# Editing a nanobody against a HicA family toxin

The surface covered by this nanobody consisted mostly of β-strands, flanked by a glycine-rich loop and a helix, with charged side chains set among aromatic and aliphatic ones. It belonged to a HicA family toxin from a type II toxin-antitoxin system of an unclassified Idiomarina. Every structure and binding outcome described here came from computation rather than experiment.

Target sequence: MSAKQKKLDKLLERPKTMKFKDVVSVLESVGFKVYGGGNHGKAYHPEYDVVIILADPHPKKDCKKYFINQVVNLLEELGIKEISQ

Starting nanobody: QVQLQESGGGLVQAGGSLRLSCAVSGSISWLAAMDWYRQAPGKQRELVASLMQSGYTWYADSVKGRFTITRDNAKNTVYLQMNSLKPEDTAVYYCHAALARDPGVPVASHYWGQGTQVTVSS

The predicted pose of the binder on its target:
């Protein structure tokens, strides 16, 4: 099992916190294109045509539980369980 | 609801300029980003420029220094000023808006315009 797949699995367990850079890495591993930095990020998935607003992102800051839950709700709604090639 | 209408496309010679406009119906304080994408025949749609509600701008490397995204809040209009146009800029250009969802969902909706053709001849 790849390191990227393990990180996706960790996110899908709905941790109380997760570093923003790790959430971004997971989103990229499942096909999102991530744009911006600081507190100005967004992610776009061209195949599913969905957008995530990455409010107040800082690479070393932890994402809060409510944000993690909302991201995971979207990933589960889309059926995303494995990294994309 | 938000509706987007692009205008300003057309045929222009290489080295020329165009200004695209995107009229946004509705005034929404939750509008997280206004963007311009483009799609050439046989290619994937790509982000060209993004303007966040904070004022932060992002540009694709292929257009940096040539394209400028701006917004006129009084007119609810977003612009893309395109200078020093090249044949590879030929594409359909789409206005795109992303809204932060209330309550607590990072994004629940986003909207596309119908597109405007830009053709750059040599």
């Amino acid at each position: 099992m790849s390191a990227k797949q393990k990180k996706l699995d960790k996110l899908l367990e709905r941790p109380k916190t997760m570093k923003f850079k790790d959430v971004v890495s997971v989103l990229e591993s499942v096909g999102f294109k991530v744009y911006g930095g600081g507190n100005h990020g967004k992610a776009y998935h061209p195949e599913y045509d969905v957008v995530i607003i990455l409010a107040d992102p800082h690479p070393k800051k932890d994402c809060k539980k409510y944000f993690i839950n909302q991201v995971v709700n979207l990933l589960e709604e889309l059926g995303i369980k494995e990294i994309s090639q | 609801q938000v509706q987007l209408q692009e205008s300003g496309g057309g045929l222009v010679q290489a080295g020329g300029s165009l200004r695209l406009s995107c009229a946004v119906s509705g005034s929404i304080s939750w509008l997280a980003a206004m963007d311009w994408y483009r799609q050439a025949p046989g290619k994937q749609r790509e982000l060209v420029a993004s303007l966040m509600q904070s004022g932060y701008t992002w540009y694709a490397d292929s257009v940096k220094g040539r394209f400028t995204i701006t917004r006129d809040n009084a007119k609810n209009t977003v612009y893309l000023q395109m200078n020093s146009l090249k044949p590879e800029d030929t594409a359909v250009y789409y206005c795109h808006a992303a809204l932060a969802r209330d309550p607590g969902v990072p994004v629940a909706s986003h909207y596309w315009g119908q597109g405007t053709q830009v053709t750059v001849s040599s």

Residues are numbered sequentially along each chain, without an antibody scheme. At the start, the binder's Asp35 in CDR1 formed a salt bridge with target Lys42. CDR2 covered target Tyr35, Gly36 and His40, while CDR3 reached target Asp49 and Val51 in the strands and Phe67 and Gln70 on the helix.

## Trial 1: Val105 to Ile and His110 to Glu

Computed against the starting design, Val105 to Ile with His110 to Glu was strongly negative for binding. In CDR3, Val105 had made no steady contact, whereas His110 had hydrogen-bonded to the backbone of target Asp49 and rested against Val51. The variant had no reliable pose. Repulsion between Glu110 and target Asp49 was a plausible cause, though neither edit was tried alone.

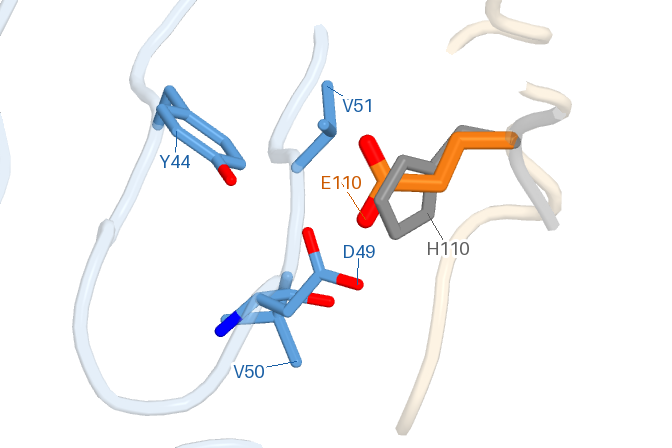
His110 to Glu, overlaid on the earlier pose, with the old side chain gray, the new one orange and target Tyr44, Asp49, Val50 and Val51 blue. Each close-up shows one of several predicted models, with close polar atoms joined by dashes; the text follows the consensus of the predictions, so the two can differ.

## Trial 2: Ala33 to Gly and Tyr56 to Lys

Compared with the running best, the binder carrying Ala33 to Gly and Tyr56 to Lys lost predicted affinity. Ala33 in CDR1 had no consistent partner, but Tyr56 in CDR2 had lain against target Gly36 and His40. The variant could not be placed confidently. Losing the flat ring or loosening CDR1 with glycine may have contributed.

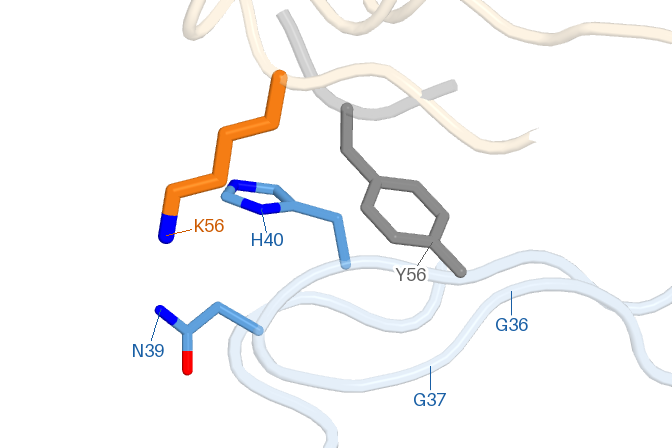
Tyr56 to Lys beside target Gly36, Gly37, Asn39 and His40.

## Trial 3: Asp35 to Gln and Tyr56 to Asn

With Asp35 to Gln and Tyr56 to Asn, modelled engagement of the target waned sharply. The edits removed both the charge paired with target Lys42 and the ring covering target Gly36 and His40, and no dependable pose emerged.

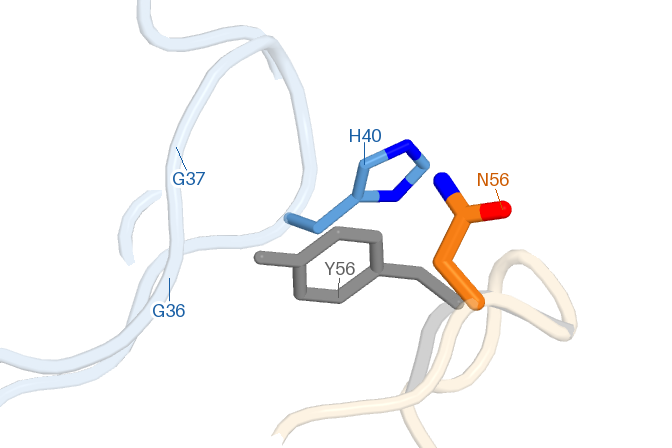
Tyr56 to Asn, overlaid on the earlier pose, near target Gly36, Gly37 and His40.

## Trial 4: Tyr56 to Arg and Gly104 to Asn

Tyr56 to Arg with Gly104 to Asn was predicted to reduce affinity relative to the running best. A flexible, charged chain replaced the ring beside the target's glycine-rich loop, while Gly104 in CDR3 had only grazed target Tyr66. The new pose was too uncertain for its contacts to explain the loss.

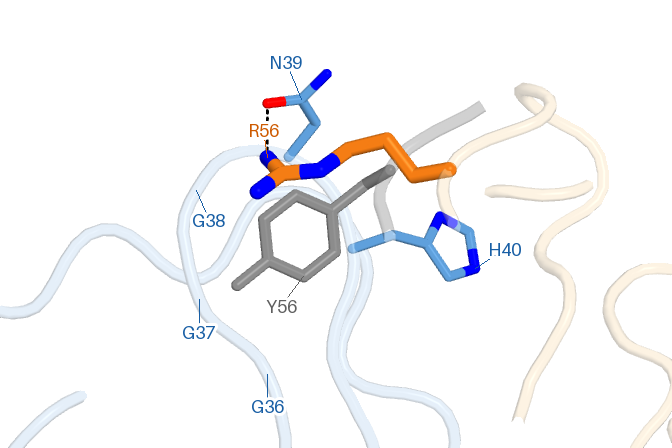
Tyr56 to Arg alongside target Gly36 through His40.

## Trial 5: Trp58 to Ser

For Trp58 to Ser, the affinity prediction was a decline from the running best. The CDR2 tryptophan had packed against target Tyr35, whereas serine merely brushed Gly36. Binder Tyr56 also lost target His40, although binder Ala108 gained Val51. Serine was probably too short to cover Tyr35.

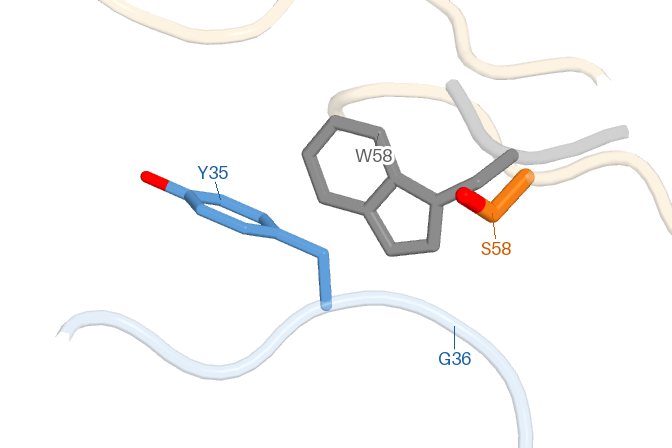
Trp58 to Ser beside target Tyr35 and Gly36.

## Trial 6: Asp35 to Gln

In terms of predicted binding, Asp35 to Gln alone was a large step backward. No convincing pose remained. A neutral amide can form hydrogen bonds but cannot replace a salt bridge, suggesting that the negative charge facing target Lys42 mattered.

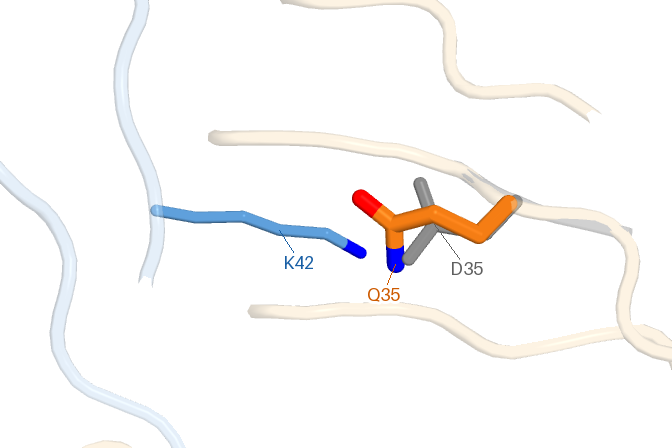
Asp35 to Gln, overlaid on the earlier pose, facing target Lys42.

## Trial 7: Asp35 to Glu

Computed against the running best, Asp35 to Glu was negative for binding, though less so than glutamine. It kept the charge that had paired with target Lys42, yet the pose was uncertain. The extra methylene may have positioned the carboxylate less comfortably.

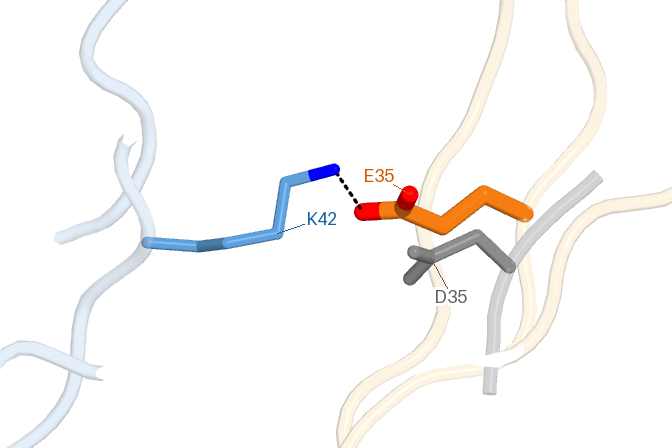
Asp35 to Glu near target Lys42.

## Trial 8: Pro106 to Val

The binder carrying Pro106 to Val gained predicted affinity and became the running best. The CDR3 proline had rested on target Phe67 and Gln70. Valine kept both, added Tyr66, and used its backbone to hydrogen-bond with Gln70 and the backbone of target Ile53. Nearby, binder Gly104 bonded to Gln70, and binder Ala108 settled onto Val51 and Ile53, although binder Ala32 and Met52 lost touch with Ile53 and Lys42, respectively.

Proline lacks a backbone NH and restricts the chain's shape. Replacing it probably let CDR3 pair with the target strand while keeping a nonpolar side chain against the helix.

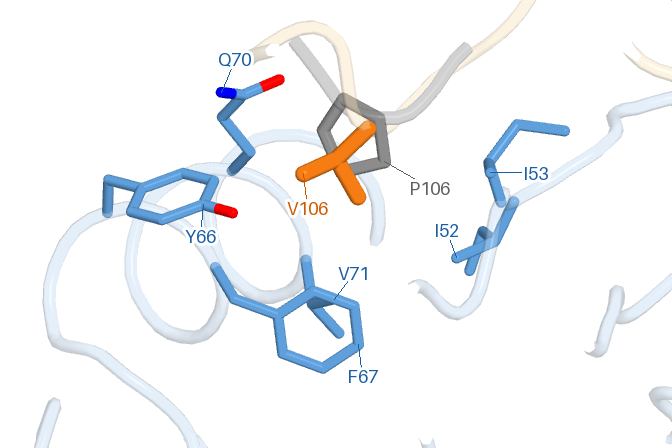
Pro106 to Val among target Ile53, Tyr66, Phe67 and Gln70.

## Trial 9: Asp35 to Val and Ser54 to Gly

Modelled engagement fell steeply with Asp35 to Val and Ser54 to Gly. Valine could offer target Lys42 no salt bridge, and glycine lacked the CDR2 hydroxyl beside target His40, to which Ser54 had hydrogen-bonded. No trustworthy pose resulted. This fitted a need for charge at binder position 35, without isolating it.

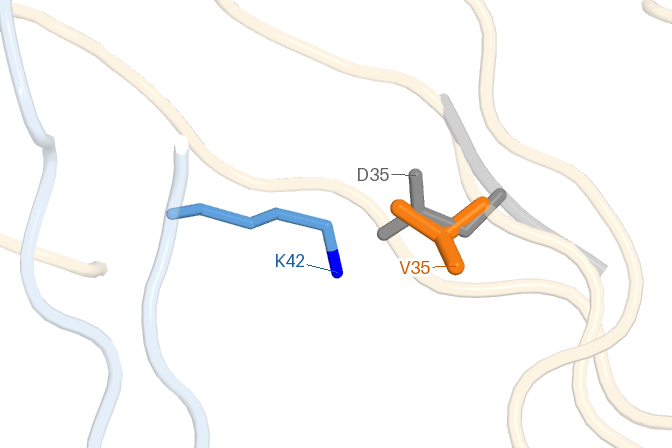
Asp35 to Val, overlaid on the earlier pose, opposite target Lys42.

## Trial 10: Val107 to Phe and Ala108 to Ser

Val107 to Phe with Ala108 to Ser was predicted to lower affinity. Phenylalanine touched target Leu74, as valine had. Ala108 had paired its backbone with target Val51 and nestled against Val51 and Ile53, but serine only skimmed Val51. Binder Gly104 also lost its bond to Gln70, and binder Val106 left Tyr66. Added bulk, added polarity or both may have unseated this stretch of CDR3.

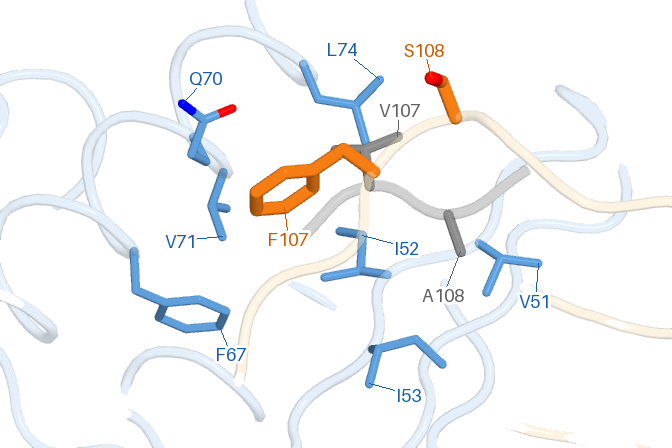
Val107 to Phe and Ala108 to Ser near target Val51, Ile53 and Leu74.

## Trial 11: Gly104 to Arg and His110 to Thr

For Gly104 to Arg with His110 to Thr, the affinity prediction was an improvement, and both edits were carried forward. Arg104 kept the backbone bond to target Gln70 and also leaned on Tyr66. Thr110 retained histidine's contact with target Val51 and its bond to the Asp49 backbone, while adding a hydrogen bond to that aspartate's side chain.

Elsewhere, binder Trp30 and Ala32 reached target Ile53 and binder Ser50 bonded to Lys42, while binder Trp58 and Trp112 left Gly36 and Tyr44, respectively. Arginine suits aromatic rings and hydroxyls suit carboxylates, so either edit could have helped.

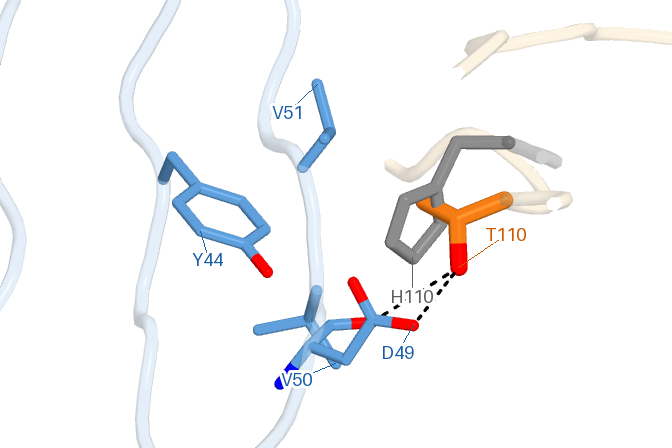
His110 to Thr beside target Tyr44, Asp49 and Val51.

## Trial 12: Ala32 to Tyr and Trp58 to Glu

In predicted binding, Ala32 to Tyr with Trp58 to Glu improved on the running best and replaced it. In CDR1, Tyr32 kept alanine's contact with target Ile53 and extended to Gly41, hydrogen-bonding to its backbone. Glu58 still lay against target Tyr35, unlike the earlier serine, and bonded to the Gly36 backbone. Binder Met52 gained Gly36, while binder Trp30 lost Ile53. Glycines leave backbone groups accessible, which may have suited both new side chains, but their contributions were not separated.

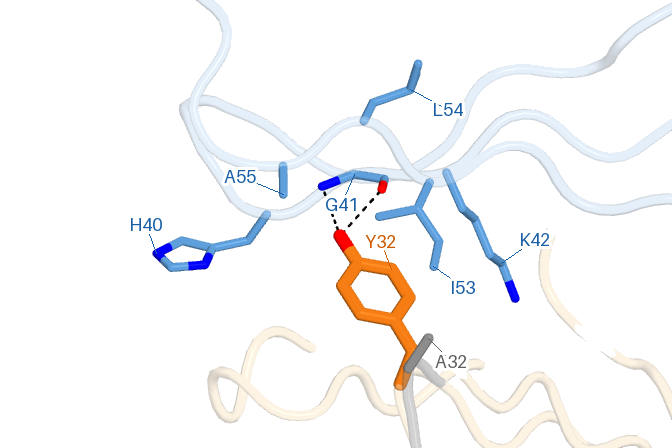
Ala32 to Tyr near target His40, Gly41, Lys42 and Ile53.

## Trial 13: Tyr56 to Phe and Thr110 to Met

The computed outcome of Tyr56 to Phe with Thr110 to Met was negative for binding. Phe56 kept target Gly36 and added Gly37. Met110 touched target Asp49 and Val51 but lacked threonine's hydrogen bonds. Their loss seemed the likelier cause, although the paired edits left this open.

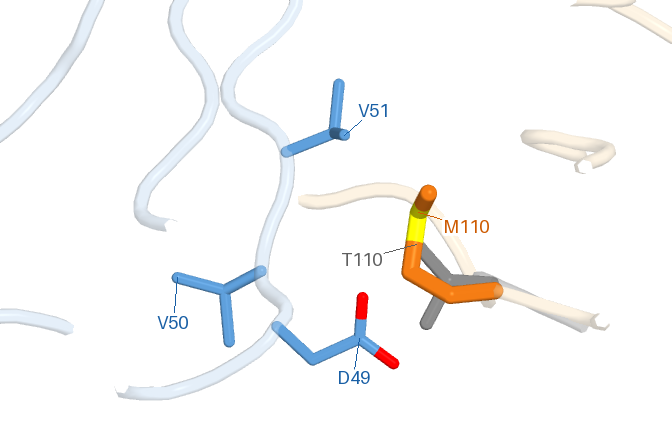
Thr110 to Met beside target Asp49, Val50 and Val51.

## Trial 14: Asp35 to Glu and Ser54 to Gly

Against the running best, the binder carrying Asp35 to Glu and Ser54 to Gly showed a predicted loss of affinity. Here glutamate did preserve the salt bridge to target Lys42. However, binder Met52 lost contact with that lysine, and Gly54 gave up serine's contact with target His40. Keeping the charge pair was apparently insufficient when the surrounding fit loosened.

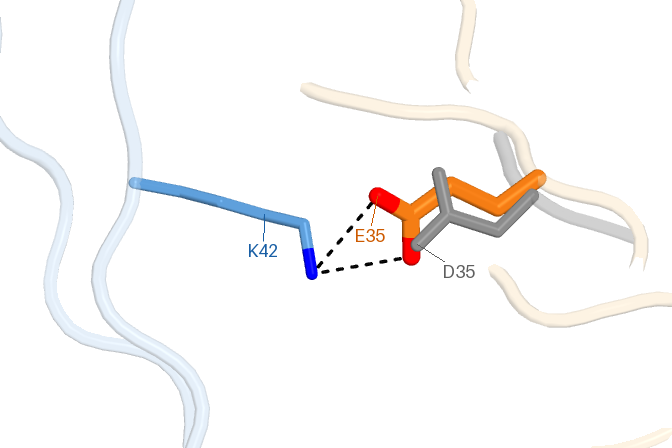
Asp35 to Glu facing target Lys42.

## Trial 15: Met52 to Tyr and Val107 to Ile

Modelled engagement persisted essentially unchanged with Met52 to Tyr and Val107 to Ile, and neither edit was kept. In CDR2, methionine had spanned target Tyr35, Gly36, Gly41 and Lys42, whereas tyrosine touched His40 and Gly41 and hydrogen-bonded to Lys42. Ile107 stayed on target Leu74. Binder Trp112 regained Tyr44, but binder His96 lost its bond to Asp49 and binder Ala98 left Val51. These exchanges may have cancelled out.

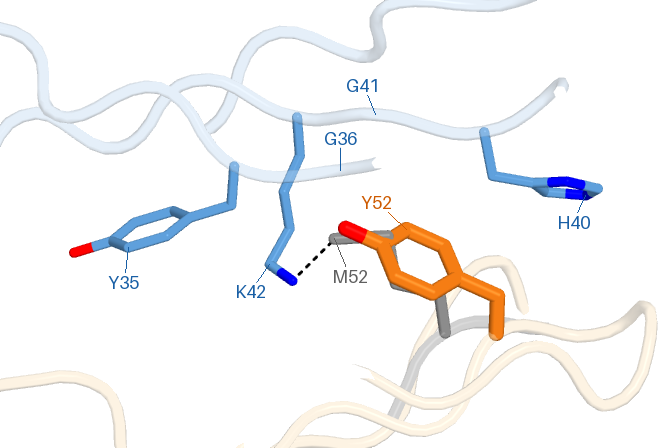
Met52 to Tyr among target Tyr35, Gly36, His40, Gly41 and Lys42.

## Trial 16: Val105 to Asp

Val105 to Asp was predicted to weaken binding relative to the running best. Both side chains made only glancing contact with target Ile53 and Gln70, so direct contacts explained little. Neighbouring binder Arg104 lost target Tyr66, perhaps because the new carboxylate diverted it or altered the loop.

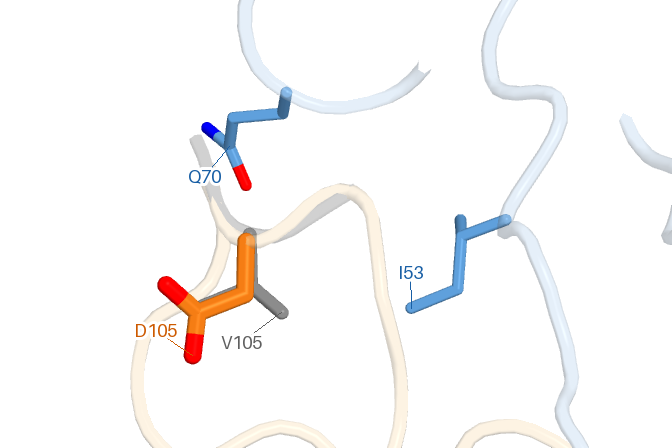
Val105 to Asp near target Ile53 and Gln70.

## The accumulated edits and what the target favored

The best design came from trial 12 and was predicted to bind far better than the start, with a confidently modelled interface. It carried Ala32 to Tyr, Trp58 to Glu, Gly104 to Arg, Pro106 to Val and His110 to Thr.

Final nanobody: QVQLQESGGGLVQAGGSLRLSCAVSGSISWLYAMDWYRQAPGKQRELVASLMQSGYTEYADSVKGRFTITRDNAKNTVYLQMNSLKPEDTAVYYCHAALARDPRVVVASTYWGQGTQVTVSS

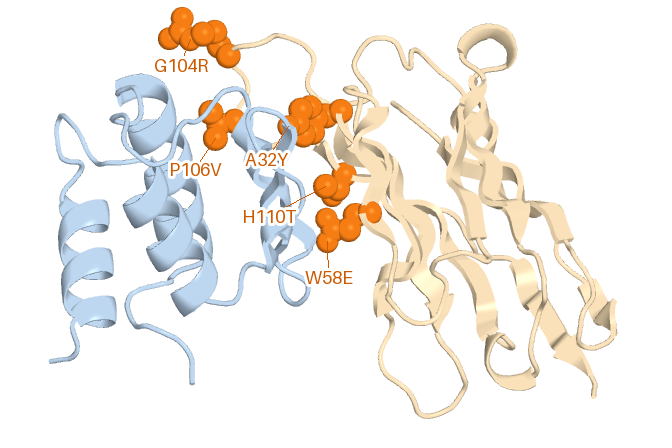
The final complex, with the target pale blue, the binder pale orange and the side chains changed from the start shown as orange spheres.

The predictions favored a short acidic side chain at binder position 35, facing target Lys42. In CDR3, they favored a backbone able to pair with target Val51 and Ile53, with compact nonpolar residues at 106 to 108 covering the strand and helix. Paired edits supported arginine at 104 beside target Tyr66, a small hydrogen-bond donor at 110 for Asp49, tyrosine at 32 reaching Gly41, and a side chain at 58 long enough to cover Tyr35.

The predictions argued against neutralizing or lengthening binder Asp35, and against serine at 58, aspartate at 105 or proline at 106. Less certainly, because the edits came in pairs, they disfavored removing the ring at 56, glycine at 54, bulk at 107 with polarity at 108, and glutamate or methionine at 110.